Side-chain preferences of a minibinder against a SiaC family protein

A lysine projects from a helix of the target, a bacterial SiaC family regulatory phosphoprotein domain-containing protein, offering a binder both a positive charge and a hydrocarbon stem to rest against. The site also takes in neighbouring serine, tyrosine and arginine residues, and a second helical stretch that runs from acidic side chains to hydrophobic ones. The designs below form a ranked series of variants of an 82-residue minibinder that meets this site with two helices. All structures and binding effects are model predictions, and experiments might show otherwise.

Target sequence: MYPDKLHIEPTKRTPWIMLEHGRIFIMGRSIIDNPSIFYESIHKWITEYIKDRQGKTRIELGFDFINSGSTKWLYILLRELSGLDNLSHHTAVTWYYEEGDEDMSDLGHIIKSLMECSFRIVKVDYMNDDLYKSILSRPL

Starting binder sequence: LMKVPPILNEKEFKRYAKKSRAKRLKVYQQMGAAFLEEMKHPKGSKEAKAAKKRFNELGKKLAALFRELRDIENGYKASLDQ

Predicted complex (target, then binder):
Amino acid sequence: MYPDKLHIEPTKRTPWIMLEHGRIFIMGRSIIDNPSIFYESIHKWITEYIKDRQGKTRIELGFDFINSGSTKWLYILLRELSGLDNLSHHTAVTWYYEEGDEDMSDLGHIIKSLMECSFRIVKVDYMNDDLYKSILSRPL
Amino acid sequence: LMKVPPILNEKEFKRYAKKSRAKRLKVYQQMGAAFLEEMKHPKGSKEAKAAKKRFNELGKKLAALFRELRDIENGYKASLDQ
């Protein structure tokens, strides 16, 4: 059975997290000096999730800023979700970035080049709560 | 010695910002490569540790590039509000 839904409210330094069957959602800011404390529970959830995964997982990502330590964790999580030989077809990533945020655009393209799954890069007018809520309201 | 960032006009700022972005893009690419290199080797191996060190040093370089850009951009924007 899939692990229970994991929901973490955002802070000024940590992103909004929603982990559930068929959706991995990480949005906001990630400026954490020791990101292992935050990301290890997310990693554990994903490790259990992929053991019994059937069907597709939509991965929704977006940041107004992410530091290098958090970026490394993002690489780790995405490779486990998509980088295994038989799992890349189960994964579809959407990377959202705000109009004019050239660094988040560039980072999205770099991460895309490291992945073997469906990976779309989407420009939005604003990275804000209204966008995040609209993404989460979409049917799985 | 203390460094005082120059105050740029619009043309100079746009050129600086474009060059700064190009440097940061190269650093992002190098960080991705260092991550992949770390993953090629057994955890805790000499090669994995060296790749991890390179990733961390590149992260410091990226942070320094952002600080420099922020200082130049703040000075430019302040000059417009005069």

In the starting model, the binder's first helix sets R21 and R24 against the target's acidic E102, D103 and D106, covers the hydrophobic stretch, and meets the lysine, K72, with E38. The second helix contributes F55 and F66. Each design is made from, and compared with, the best so far, called the incumbent.

The first design changes E to Q at position 38 of the binder, where the glutamate forms a salt bridge with target K72. The predicted effect on binding is strongly negative. The model finds no reliable placement for the binder, and the edit is dropped. Glutamine keeps nearly the same shape without the charge, which suggests that the charge is what counts.

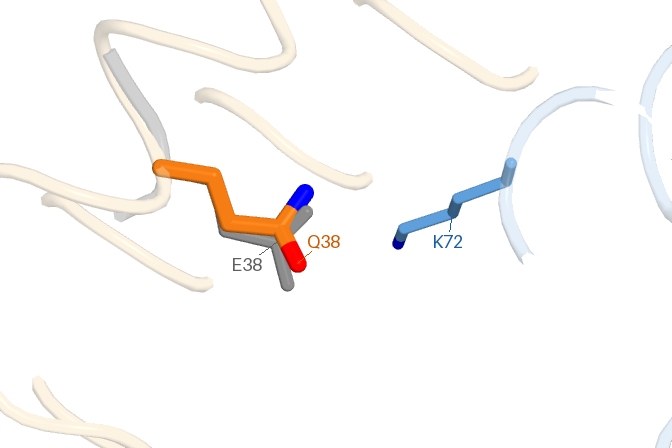
E to Q at position 38 beside target K72, overlaid on the incumbent's pose, with the old side chain gray, the new one orange and target residues blue. Only one of the repeated predictions is pictured each time, with dashes for its possible hydrogen bonds; the description keeps to bonds found in a majority of the models.

The next edit is F to H at position 55, on the second helix, where the phenyl ring rests against target S68 and K72. Relative to the incumbent, computed affinity decreases sharply. No trustworthy complex emerges, so new contacts cannot be described. The smaller, more polar imidazole probably makes a poor cover for the stem of the lysine.

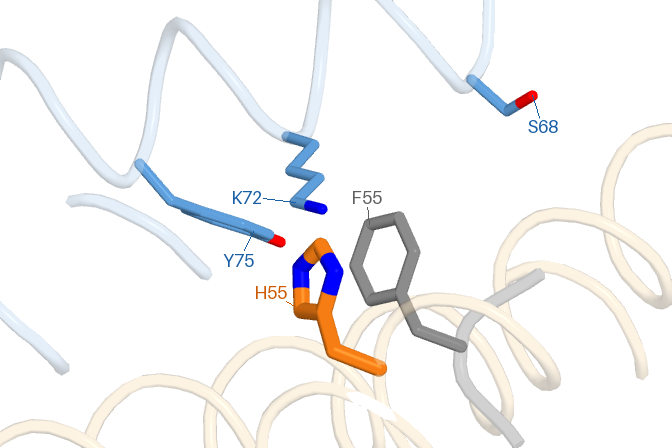
F to H at position 55, with target S68, K72 and Y75.

On the first helix, binder F35 lies among target K72, Y75, I76 and R79. With F to Y at position 35 in place, the binder is predicted to underperform the incumbent by a wide margin. The binder shifts, and the tyrosine retains only Y75 and R79. Binder E38 loses its salt bridge, M31 and F55 leave target S68, and F55 picks up target Y75. A hydroxyl on the tip of a rigid ring may not fit the original arrangement.

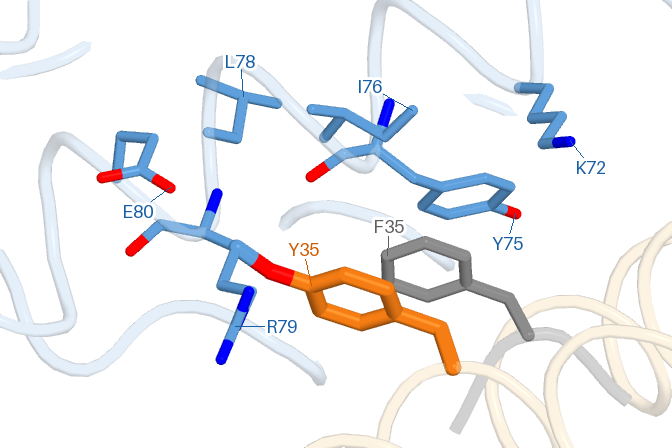
F to Y at position 35, with target K72, Y75, I76 and R79 among the residues drawn.

Changing F to E at position 55 puts an acid in place of the ring that touches target S68 and K72. Checked in silico, this looks like a severe downgrade, and the binder has no dependable pose. Although glutamate could in principle pair with the lysine, a complementary charge apparently cannot replace the ring's packing.

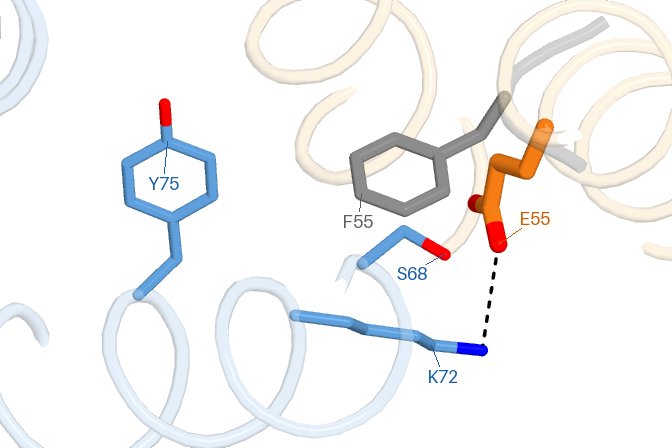
F to E at position 55, shown with target S68, K72 and Y75.

The edit E to R at position 38 reverses the charge of the binder's salt-bridge partner for target K72. Should it be adopted, the target is expected to be held far more weakly. The model cannot settle on a bound arrangement, plausibly because an attraction has become a repulsion between two positive side chains.

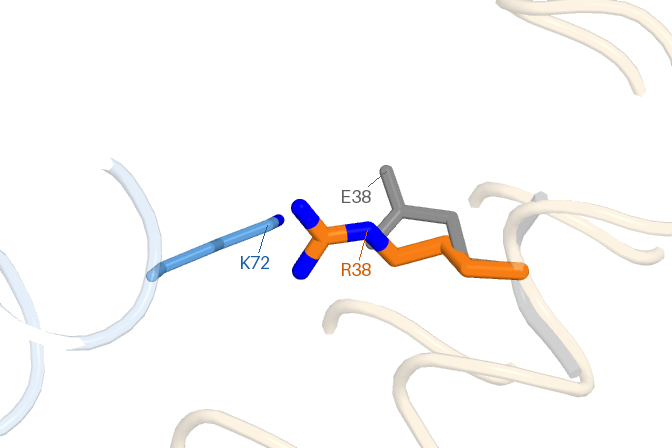
E to R at position 38 near target K72, overlaid on the incumbent's pose.

Another design, E to Y at position 38, trades the same bridge to target K72 for an aromatic ring with a hydroxyl. Its computed effect on binding is heavily negative, and the binder's placement is uncertain. An amide, a base and an aromatic all fare badly here, so the simplest inference is that the position needs its negative charge.

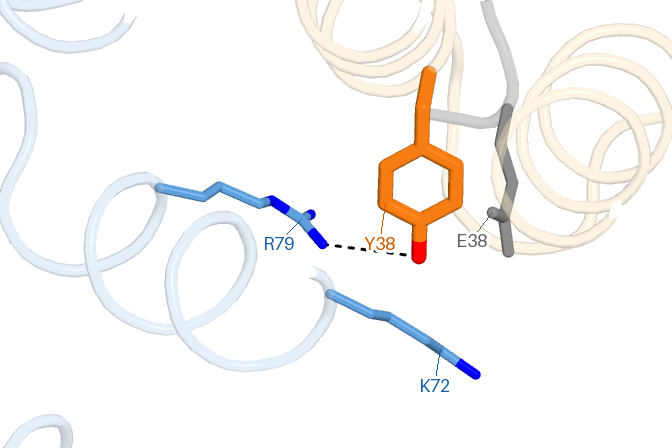
E to Y at position 38, with target K72 and R79.

Binder M31, on the first helix, leans on target S68. Following an edit of M to R at position 31, predicted affinity falls far below that of the incumbent. No credible pose is available to explain the result, though a bulky cation may be unwelcome in a packing position about a turn from target K72.

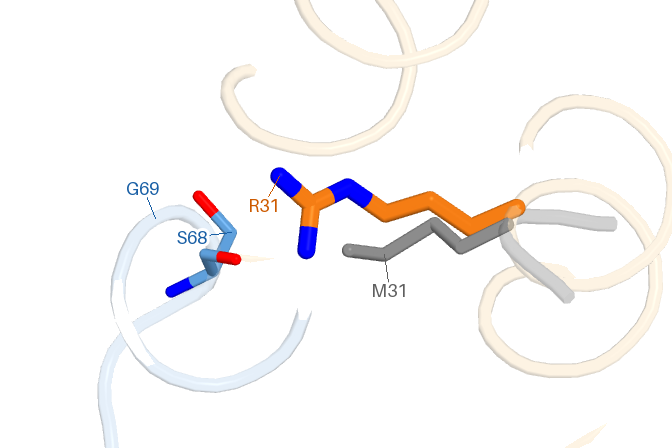
M to R at position 31 beside target S68 and G69, overlaid on the incumbent's pose.

At the acidic end of the site, binder R24 forms a salt bridge with target D103. With R to G at position 24, the modelled binder greatly underperforms the incumbent and cannot be placed with any assurance. Glycine both removes the charged side chain and tends to loosen a helix, and this design cannot separate the two costs.

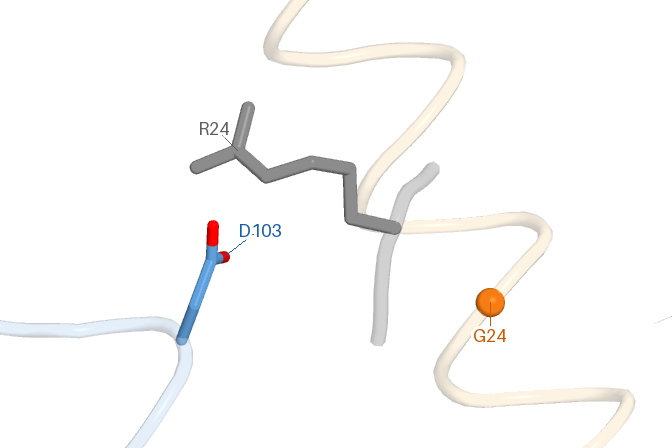
R to G at position 24, with target D103.

The edit L to K at position 36 alters a first-helix residue that sits against target L114. In silico it looks like a downgrade, and the starting design remains the incumbent. The lysine still reaches L114, while binder F55 loses touch with target S68. A charged side chain is probably a poorer partner for this hydrophobic spot even when contact persists.

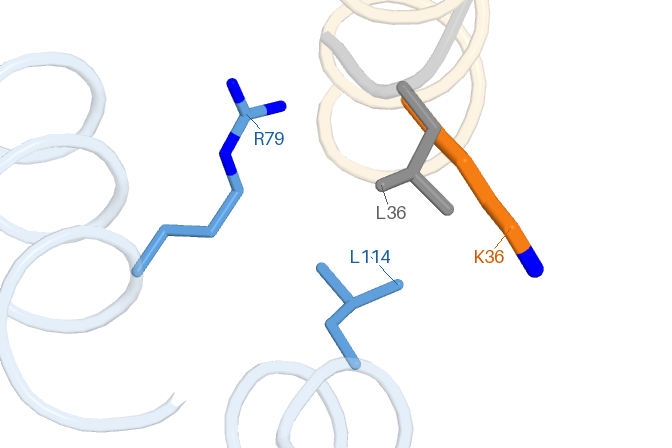
L to K at position 36, with target R79 and L114.

On the second helix, binder K52 only grazes target K72, and the next design changes K to D at position 52. With this edit adopted, the target is predicted to be held much more tightly. The aspartate forms a salt bridge with K72, and binder F55 exchanges its contact with target S68 for one with Y75. The likely reason is that a like charge near the lysine gives way to an opposite one, so that both binder helices now offer it an acid. This design becomes the incumbent, and D52 is carried forward.

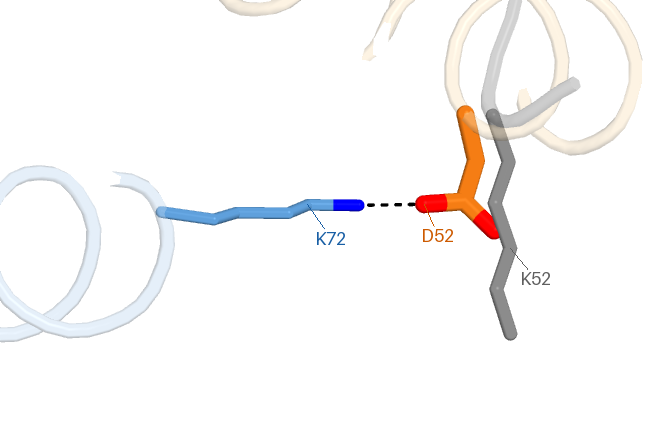
K to D at position 52, with target K72.

Further along that helix, G to Q at position 59 adds a side chain where the binder makes only glancing contact with target S68. The modelled effect on binding is strongly negative. The glutamine hydrogen bonds to the backbone of S68 and lies against both S68 and K72, so the contacts alone do not explain the loss. Glycine may be what allows the two proteins to approach closely here, and it is retained.

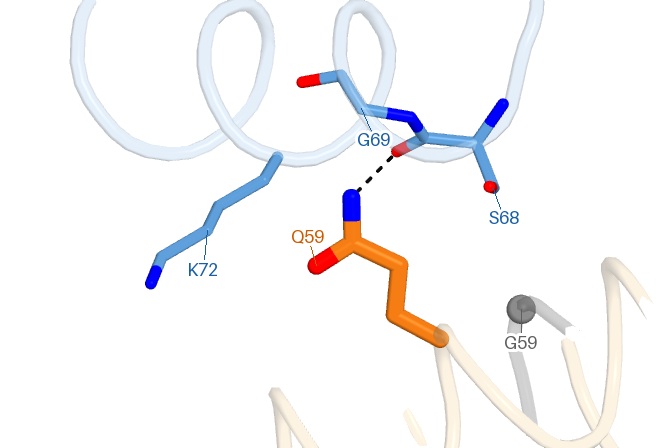
G to Q at position 59, with target S68, G69 and K72.

The binder's first helix also has a glycine, G32, which just brushes target Y75 and L114. After G to F at position 32, computed affinity decreases relative to the incumbent. The ring spreads across target T71, Y75, L107, I110, I111 and L114, but its neighbours rearrange. Binder F35 loses target R79, binder L36 moves from target L114 to Y75, and binder F55 returns from target Y75 to S68. The added bulk seems to disturb more useful packing than it supplies.

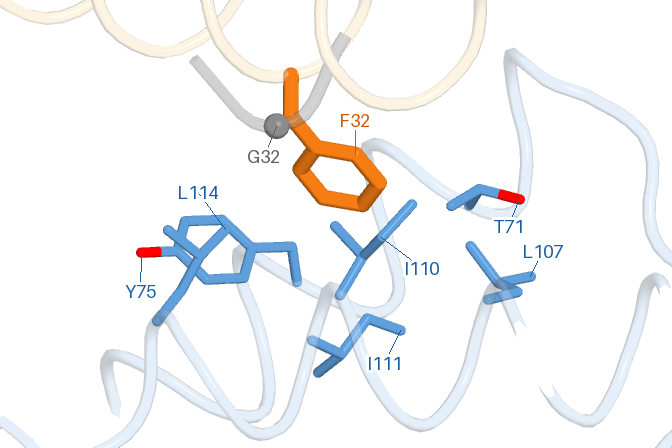
G to F at position 32, with target T71, Y75, L107, I110, I111 and L114.

In the incumbent, binder F55 lies against target K72 and Y75. With F to L at position 55, the binder falls far short of the incumbent in the prediction. Leucine keeps only K72, and the salt bridge from binder E38 disappears. Binder M31 moves from target S68 to Y75, while binder Y28 gains packing and a hydrogen bond with target D103. Hydrophobicity alone appears insufficient at position 55, where a broad, flat ring may help to position the lysine for its acidic partners.

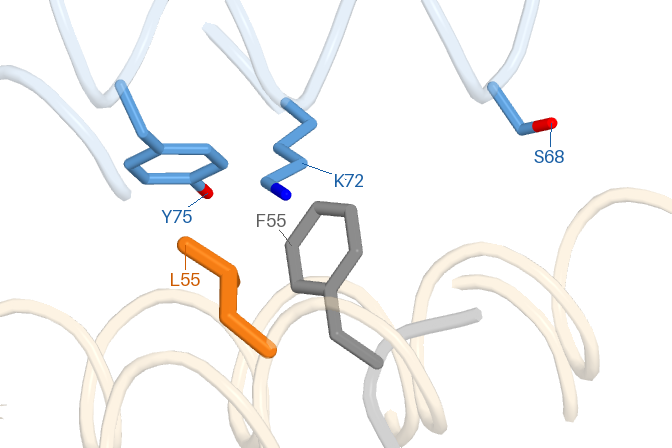
F to L at position 55, with target S68, K72 and Y75.

The edit L to K at position 69 concerns a second-helix residue with no persistent contact to the target. Checked by computation, it looks like an upgrade. The lysine forms a salt bridge with target D103, and binder R24 now packs against that aspartate as well as pairing with it. A long, positive side chain presumably reaches an acidic patch to which leucine has little to offer. The design, carrying D52 and K69, becomes the incumbent.

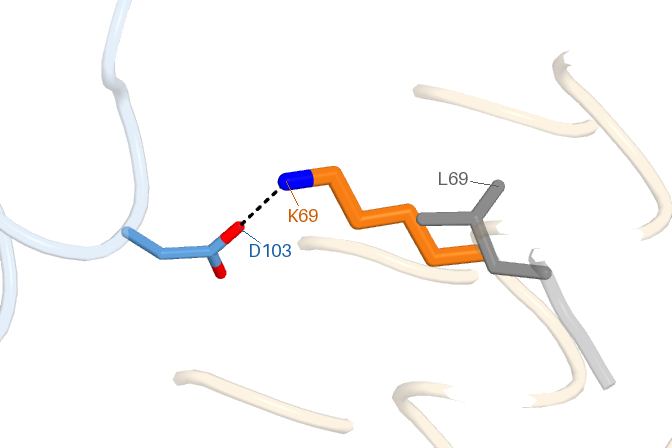
L to K at position 69, with target D103.

Changing F to Q at position 35 replaces the ring that contacts target K72, Y75, I76 and R79 with a flexible amide. Were it adopted, the target would be expected to be held about equally tightly, so the incumbent keeps F35. Glutamine touches K72 and Y75 and hydrogen bonds to K72, while binder L25 and L36 lose target I110 and L114, respectively. The polar bond may offset the lost packing. Glutamine can also bend where tyrosine cannot, although the two are tried in different incumbents and are not strictly comparable.

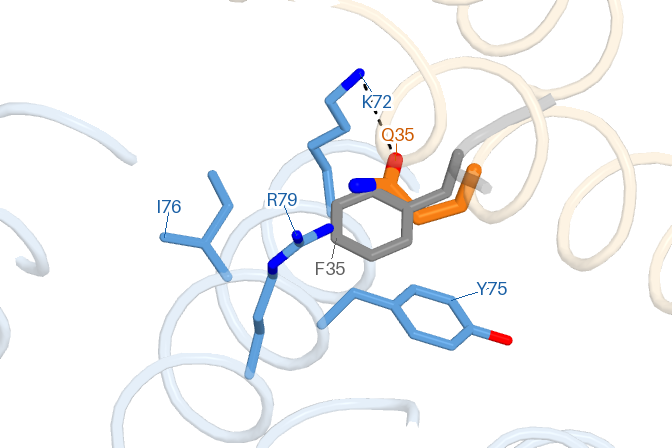
F to Q at position 35, with target K72, Y75, I76 and R79.

The edit F to Y at position 55 adds a hydroxyl to the ring lying on target K72 and Y75. Its predicted effect on binding is roughly neutral, and F55 stays. The tyrosine rests on target S68 and K72 and hydrogen bonds to their backbone, without evident net benefit. Set beside histidine, glutamate and leucine, it suggests that the six-membered aromatic ring is the feature that matters.

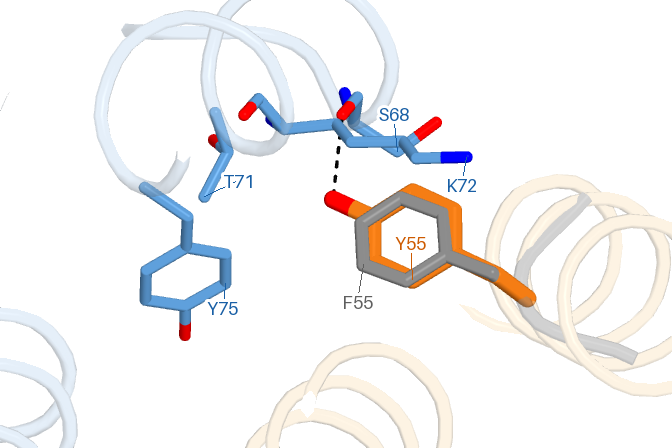
F to Y at position 55, with target S68, T71, K72 and Y75.

The edit D to E at position 52 lengthens the second-helix acid that pairs with target K72. With the incumbent as reference, modelled affinity is approximately maintained, and D52 is kept. Glutamate makes the same salt bridge, which implies that charge matters more here than exact reach.

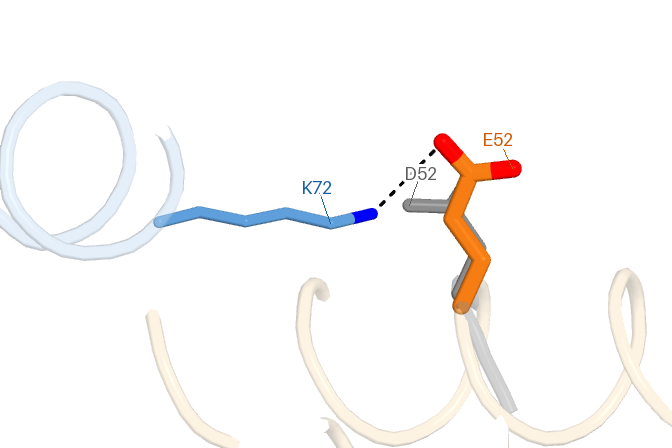
D to E at position 52, with target K72.

The best design overall therefore carries K to D at position 52 and L to K at position 69. It ranks far above the starting design in predicted binding, and its interface is modelled with confidence.

Final binder sequence: LMKVPPILNEKEFKRYAKKSRAKRLKVYQQMGAAFLEEMKHPKGSKEAKAADKRFNELGKKLAALFREKRDIENGYKASLDQ

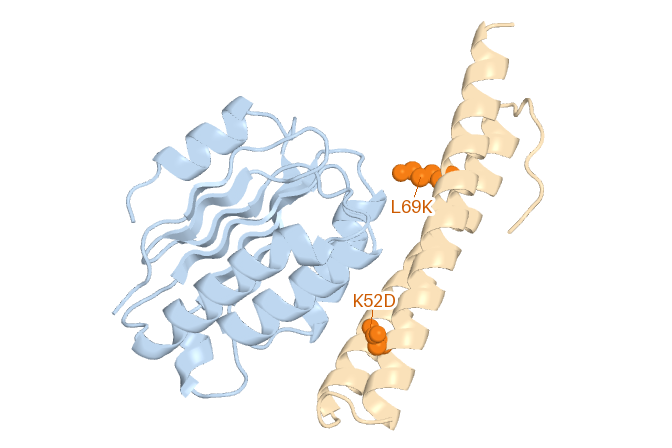
The whole final complex, with the target pale blue, the binder pale orange and the side chains that differ from the start as orange spheres.

The predictions favor a binder that surrounds target K72 with negative charge and aromatic packing: glutamate at position 38, either acid at 52, and phenylalanine or tyrosine at 55. At the acidic end they favor positive side chains, with binder R24 and K69 pairing with target D103. Between these regions they prefer methionine to arginine at position 31 and leucine to lysine at 36, and accept phenylalanine or glutamine at 35. Other contacts in the final model are untested by any edit: binder R21 pairs with target E102 and D106, binder L25, Y28 and Q29 cover the stretch around target L107 and I110, binder M39 meets target R79, and binder F66 meets target F65 and D103.

The same predictions argue against removing the charge at binder positions 24 or 38, placing cations near target K72, giving up the six-membered ring at 55, putting tyrosine at 35, or filling the glycine positions 32 and 59 with large side chains. Extra contacts do not by themselves raise computed affinity for this target. The predicted gains come from matching its charges while leaving the existing packing largely intact.